The target was a GST N-terminal domain-containing protein from Anaerolineae: MIKLYRPADCPDCAEIEAALQEMVVAHQVIVLEGGQTAAELGPKVALPAIRENNRTISGPGAINTYLKELAKFVADWQRFQSDSCYLDDEGQTC

The starting binder was a nanobody (VHH), numbered sequentially here: EVQLVESGGGLVQAGGSLGLSCSASGLIFSKVNMGWYRQAPGKQREFVARINKKGKIDYADTVKGRFTISRDNAKNTVYLQMNSLKPEDTAVYYCSSIDGVMEIYWGQGTLVTVSS

Backbone model:
């Protein structure tokens, strides 16, 4: 599950959230209010941060690169799964 | 919780072979699409091979003819058989899963080192 950890006041977060929504990728947005932390991020991670399994992406340049890579990953999968249906022994197509 | 655990990585001589496995738990394996990706030091993570839930397979051009992906739904496992290995194949290999609602999971990775 992709998680976006963000502060309540986050000017850059609208673009990040819009990108994730436009990809139609499953994600959570987690707002950390003043002084709150998340154990999986550790104490020194600048917000906003993206958590993907055990990988943490923080900082505007790194997040932008991650979003471009994620968009390619999703598009490649959609193209691959957009699909050749083929007849099996039962005559079925996808 | 979903867990993907890669195994089988190690050191191998150029021209050699190595078999990777990825065991999945916490998901309905027959309903997910599986893939292998790799990341060499200083490079972006790149596609290696994928197999969808219906058994359709795709490979990166750089590994076609040398690598084979397969899946065993009874064992919740996807495999990557790597033959004719080259030093350029040196990377951390990651297993991935993606389901029909675009939920994406990654393993921790297994290191493959191909010495010349």
């Amino acid at each position: 599950m992709i998680k976006l950890y963000r502060p309540a006041d986050c000017p850059d977060c609208a673009e990040i959230e819009a990108a994730l929504q436009e990809m139609v990728v499953a994600h959570q947005v987690i707002v950390l209010e003043g002084g709150q932390t998340a154990a999986e991020l550790g104490p020194k991670v600048a917000l906003p941060a993206i958590r993907e399994n055990n990988r943490t992406i923080s900082g505007p340049g790194a997040i932008n690169t991650y979003l471009k890579e994620l968009a390619k990953f999703v598009a490649d999968w959609q193209r691959f799964q957009s699909d050749s249906c083929y007849l099996d022994d039962e005559g079925q197509t996808c | 919780e979903v867990q993907l655990v890669e195994s089988g990585g190690g050191l191998v001589q150029a021209g050699g072979s190595l078999g990777l496995s990825c065991s999945a738990s916490g998901l309905i394996f027959s309903k997910v699409n599986m893939g292998w990706y790799r990341q060499a030091p200083g490079k972006q993570r790149e596609f290696v091979a994928r197999i969808n839930k219906k058994g359709k397979i795709d490979y990166a051009d750089t590994v076609k003819g040398r690598f084979t992906i397969s899946r065993d739904n009874a064992k919740n496992t996807v495999y990557l058989q790597m033959n004719s290995l080259k030093p350029e194949d040196t990377a951390v290999y990651y297993c991935s899963s993606i389901d029909g609602v675009m939920e994406i999971y990654w393993g921790q990775g297994t290191l493959v080192t191909v010495s010349s």

The site combined a helical face of the target (Phe73, Val74, Asp76, Trp77, Phe80, Gln81) with Met1, the Val24–Ala26 loop and the stretch from Glu52 to Arg55. The binder's CDR1 and CDR2 met Trp77 and Phe80, CDR3 reached Met1 and the loop, and framework Tyr37 and Trp106 lay against Phe73. All structures and effects described here were predicted computationally, not measured. Each trial mutated the binder's best version so far, the incumbent.

Trial 1 was p.Glu103Lys + p.Ile104Leu in CDR3, where Glu103 touched target Met1 and Ala26, and Ile104 touched Val25 and Phe73. Modeling suggested a large loss of affinity. No reliable pose emerged, so the charge reversal and the altered branching could not be assessed separately.

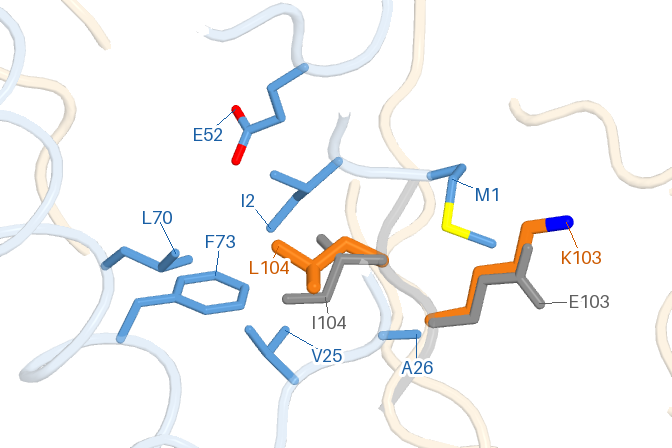
Binder p.Glu103Lys + p.Ile104Leu near target Met1, Val25, Ala26 and Phe73, with old side chains gray, new ones orange and target residues blue. Here and below, any dashes link polar atoms that lie close in one sampled model; the text goes by what most predictions agree on, which may be fewer bonds.

Trial 2 was p.Arg50Tyr + p.Ile51Tyr in CDR2. Arg50 lay against target Asp76, Trp77 and Phe80 and hydrogen-bonded to the Asp76 backbone, while Ile51 grazed Trp77. Against the incumbent, the predicted hold was looser. Tyr50 kept both aromatic contacts but lost Asp76, Tyr51 found no steady partner, and binder Tyr37 and Lys56 lost hydrogen bonds. Two bulky rings may have unsettled their neighbors.

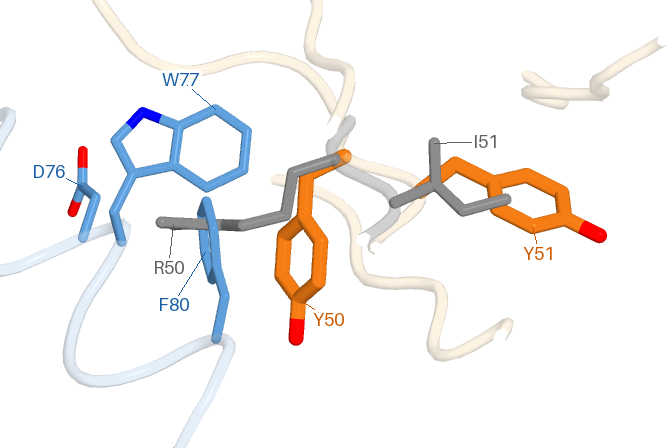
Binder p.Arg50Tyr + p.Ile51Tyr near target Asp76, Trp77 and Phe80.

Trial 3, p.Ile104Val, shortened the side chain touching target Val25 and Phe73. The variant was predicted to underperform the incumbent. Valine reached only Phe73, and with one carbon fewer it probably filled this hydrophobic patch less well.

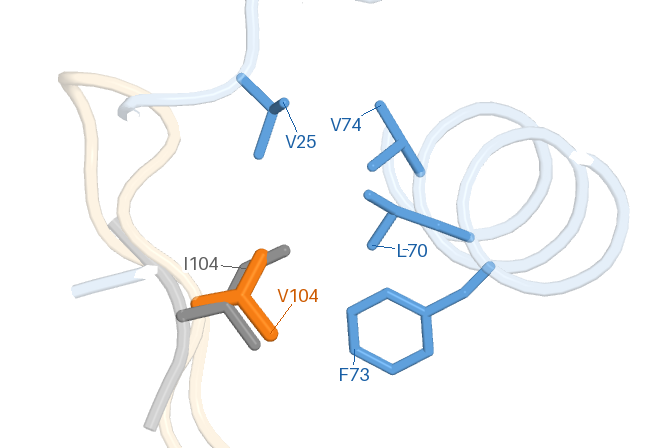
Binder p.Ile104Val near target Val25, Leu70, Phe73 and Val74.

Trial 4, p.Lys54Asn, replaced a CDR2 lysine resting on target Cys94. In the model, the binder stuck about as tightly as before, and the incumbent stayed. Asn54 had no steady partner, suggesting that the Cys94 contact had contributed little.

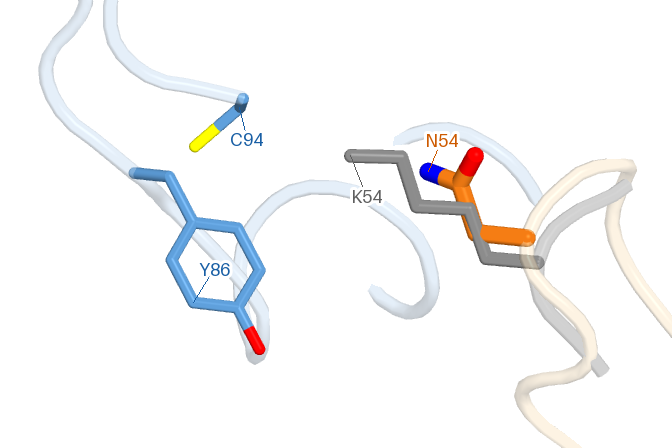
Binder p.Lys54Asn near target Tyr86 and Cys94.

Trial 5 was p.Asp58Tyr + p.Met102Phe. Asp58 touched target Phe80, while Met102 nestled against Val24, Val25 and Val74 and paired its backbone with Ala26. Modeling suggested a steep drop in affinity, with no dependable pose. A rigid ring might not fit where flexible methionine had, although Tyr58 could also have been responsible.

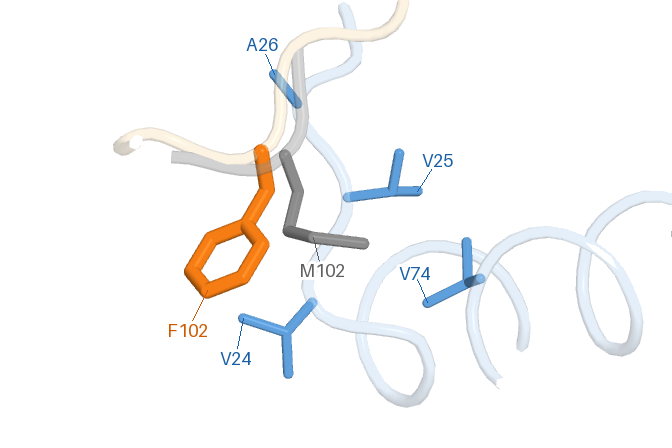
Binder p.Met102Phe near target Val24, Val25, Ala26 and Val74.

Trial 6, p.Ile104Met, returned to the residue against target Val25 and Phe73. The computed hold was looser than the incumbent's. Met104 touched Ile2, Leu70 and Phe73 and bonded to the Met1 backbone, but gave up Val25. Isoleucine's compact, branched shape seemed to matter more than extra reach.

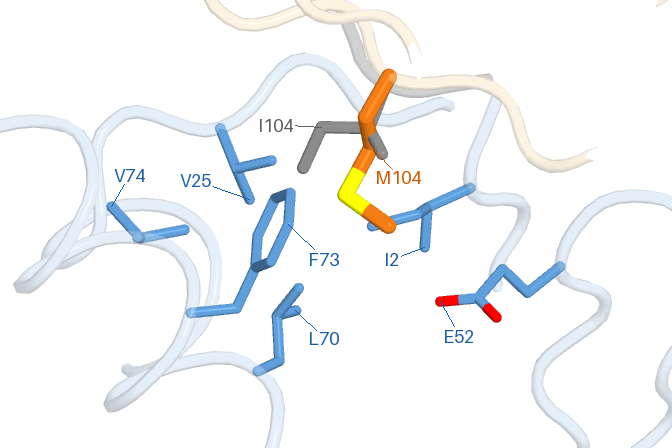
Binder p.Ile104Met near target Ile2, Val25, Leu70 and Phe73.

Trial 7, p.Val101Gln, changed a CDR3 residue that only brushed target Ala26. The variant was predicted to outbind the incumbent and replaced it. Gln101 also only brushed Ala26, so the contacts did not explain the gain.

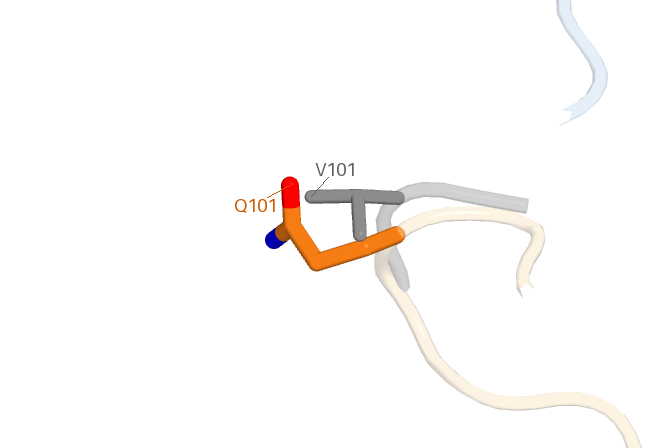
Binder p.Val101Gln, with no target residue close enough to be drawn.

Trial 8, p.Asn33Ser, shortened a CDR1 residue that lay on target Trp77 and hydrogen-bonded to Gln81. The modeled binder stuck far less tightly. Ser33 kept Trp77 but lost Gln81, and binder Lys56, Met102 and Glu103 also shed contacts. Asparagine's length and neutral amide probably helped seat the binder on the helix.

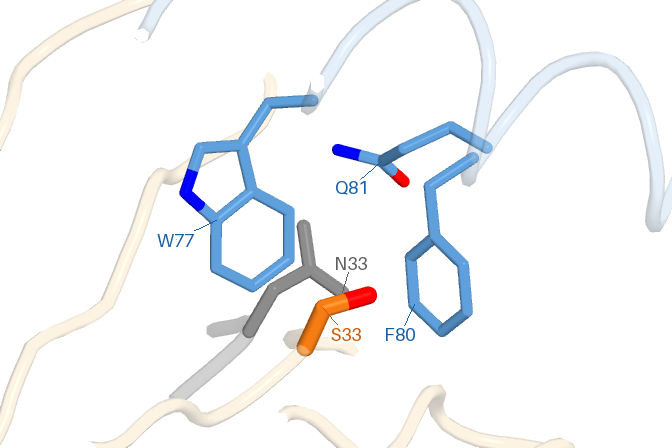
Binder p.Asn33Ser near target Trp77, Phe80 and Gln81.

Trial 9 was p.Asp58Lys + p.Glu103Asp, at residues touching target Phe80 and the Met1/Ala26 pair, respectively. Modeling suggested a gain in affinity, and both mutations were carried forward. Lys58 stayed on Phe80, Asp103 and binder Tyr105 gained hydrogen bonds to the Met1 backbone, and binder Arg50 lost its bond to Asp76. The shorter acid may have fitted the target's N-terminus better, or lysine may have suited the acidic stretch beyond Phe80.

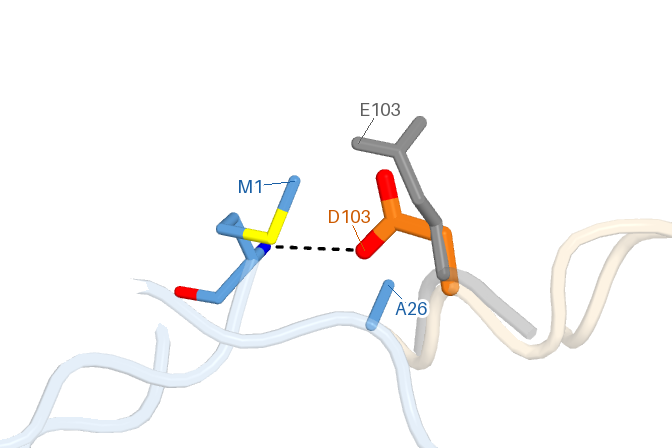
Binder p.Glu103Asp near target Met1 and Ala26.

Trial 10, p.Asn33Glu, altered a residue that by then touched only target Trp77. The predicted hold was looser than the incumbent's. Glu33 touched Phe80 instead. Taken with the serine result, this suggested that the spot suited a mid-sized, uncharged side chain.

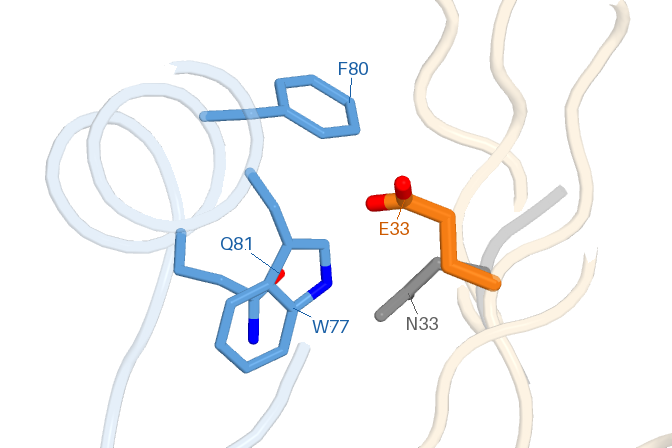
Binder p.Asn33Glu near target Trp77, Phe80 and Gln81.

Trial 11 was p.Asn52Ser + p.Lys58Asp, both at residues against target Phe80. The variant was expected to underperform the incumbent. Both replacements still touched Phe80, and binder Lys31 gained a salt bridge to Glu90, but binder Tyr105 left Asn53. The result was consistent with a preference for lysine at 58, though the smaller Ser52 confounded the comparison.

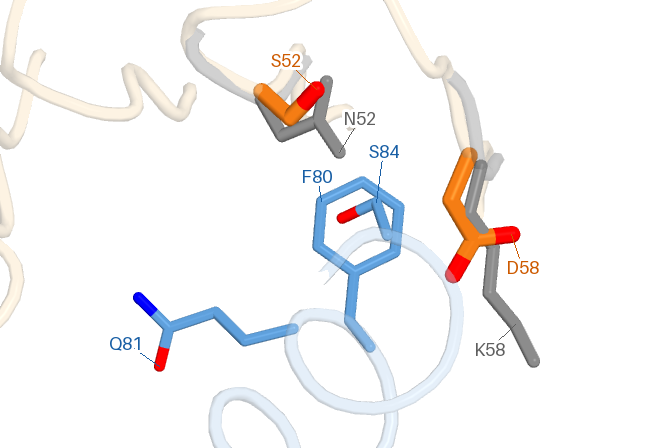
Binder p.Asn52Ser + p.Lys58Asp near target Phe80, Gln81 and Ser84.

Trial 12 was p.Gly35Asn + p.Lys53His. Gly35 had no steady contact, and Lys53 skimmed target Asp88. The modeled binder stuck much less tightly. Neither new residue engaged the target, and the pose shifted, taking binder Asn33 and Arg50 off Trp77. A side chain in place of glycine may have crowded that face, but neither mutation was tested alone.

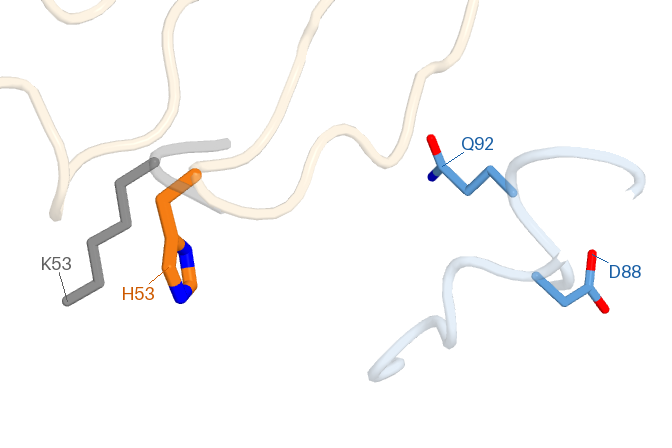
Binder p.Lys53His near target Asp88 and Gln92.

Trial 13 was p.Gly100Asp + p.Tyr105Asn in CDR3. Gly100 had no steady partner, while Tyr105 touched target Asn53 and bonded to the Met1 backbone. Modeling suggested a large gain in affinity, and this became the incumbent. Asn105 kept those contacts and added a hydrogen bond to Asn53, while binder Ile104 paired its backbone with Met1. The small amide plausibly let the loop settle closer, although Asp100, with no steady contact, might have helped indirectly.

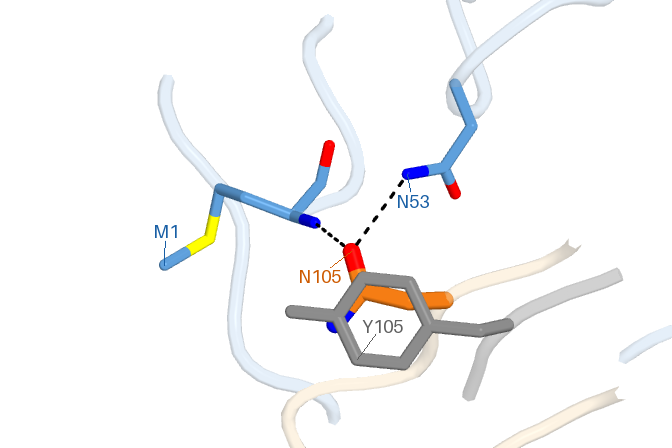
Binder p.Tyr105Asn near target Met1 and Asn53.

Trial 14 was p.Ile57Gly + p.Ile104Phe. Ile57 grazed target Phe80 and Gln92, and Ile104 lay on Phe73 with its backbone bonded to Met1. The computed hold was far looser than the incumbent's. Phe104 added Val25, Val74 and Trp77, but Gly57 lost touch, and binder Asn52 and Lys56 lost hydrogen bonds to Gln81 and Phe80. Glycine may have slackened CDR2, or the ring may have been too bulky.

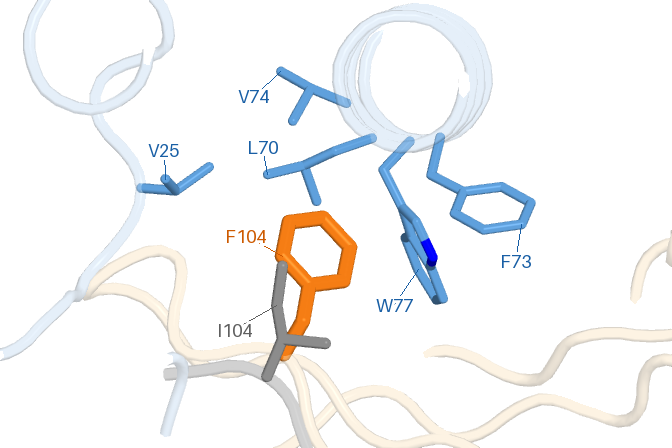
Binder p.Ile104Phe near target Val25, Phe73, Val74 and Trp77.

Trial 15, p.Arg50Lys, changed the residue lying across target Trp77 and Phe80. The variant was predicted to roughly match the incumbent, which was retained. Lys50 kept both contacts, bonded to the Asp76 backbone and formed a salt bridge with Glu90. Either long, positive side chain seemed to serve, and the added bonds brought no clear benefit.

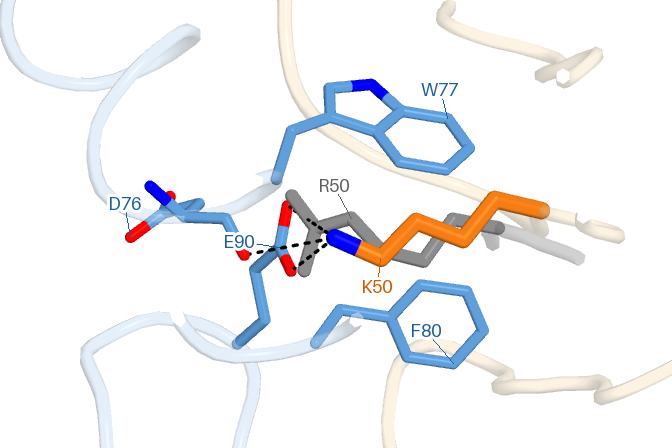
Binder p.Arg50Lys near target Asp76, Trp77, Phe80 and Glu90.

Trial 16 was p.Ser96Thr + p.Asp103Ser. Ser96 touched target Phe73, and Asp103 lay against Met1 and bonded to its backbone. In the model, the binder stuck less tightly. Thr96 kept Phe73, but Ser103 scarcely reached Met1, and binder Met102 lost Val24. Losing the carboxylate at the target's N-terminus was a plausible cause, though Thr96 may have contributed.

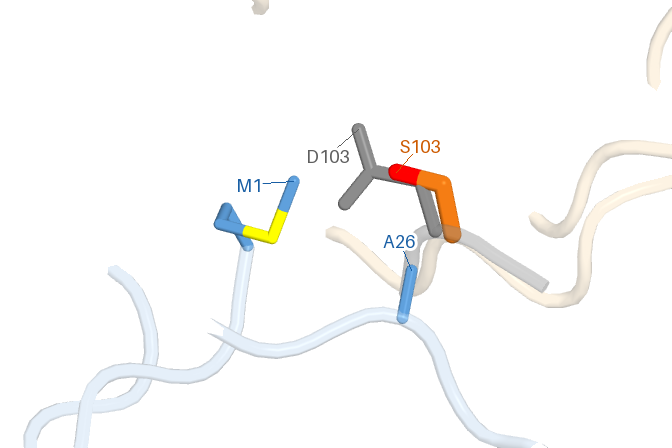
Binder p.Asp103Ser near target Met1 and Ala26.

Trial 17 was p.Ile51Val + p.Ser96Arg, where Ile51 brushed target Trp77 and Ser96 touched Phe73. Modeling suggested a large loss of affinity. Val51 had no steady contact, and Arg96 met Phe73 while binder Trp106 lost it. The long, charged arginine may have crowded that aromatic contact, but its effect was not isolated.

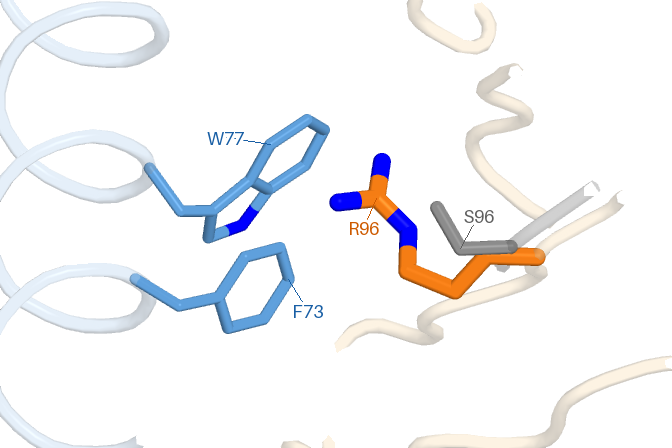
Binder p.Ser96Arg near target Phe73 and Trp77.

Trial 18, p.Asp103Glu + p.Asn105Tyr, restored the starting residues at two positions bonded to the target's Met1 backbone, with Asn105 also bonded to Asn53. The predicted hold was looser than the incumbent's. Both larger side chains still touched the target, but those hydrogen bonds disappeared, as did the one between binder Ile104 and Met1. Since Asp100 remained, this supported a real role for the short polar pair.

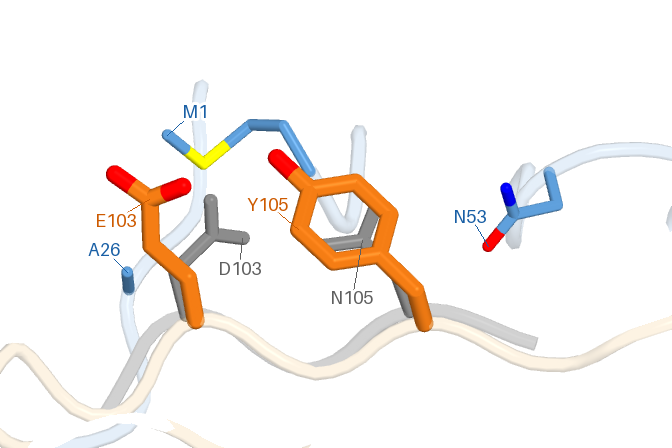
Binder p.Asp103Glu + p.Asn105Tyr near target Met1, Ala26 and Asn53.

The best design came from trial 13 and carried p.Asp58Lys + p.Gly100Asp + p.Val101Gln + p.Glu103Asp + p.Tyr105Asn. It had a confidently modeled interface and was predicted to bind far better than the start: EVQLVESGGGLVQAGGSLGLSCSASGLIFSKVNMGWYRQAPGKQREFVARINKKGKIKYADTVKGRFTISRDNAKNTVYLQMNSLKPEDTAVYYCSSIDDQMDINWGQGTLVTVSS

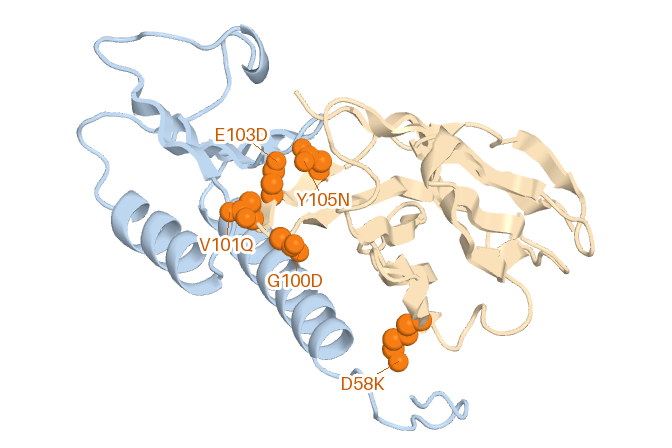
The final complex, with the target pale blue, the binder pale orange and side chains that differ from the start as orange spheres.

The predictions favored short polar side chains, binder Asp103 and Asn105, hydrogen-bonding to the target's Met1 backbone and, for Asn105, to Asn53. Beside them they favored a hydrophobic fit: binder Met102 against target Val24, Val25 and Val74, and binder Ile104, Tyr37, Trp106 and a small Ser96 around target Phe73. Along target Trp77 and Phe80, they favored neutral asparagine at binder position 33, arginine or lysine at 50 and, less certainly, Asn52 and Lys58. Binder Gln101, and possibly Asp100, helped without an evident contact.

The predictions argued against replacing binder Asn33 or Ile104, even where a substitute touched more of the target. On evidence from paired mutations only, they also argued against bulk at binder positions 35, 96 and 102, lysine at 103 and glycine at 57. Added contacts seldom paid when those on target Met1, Phe73, Trp77 or Phe80 were disturbed.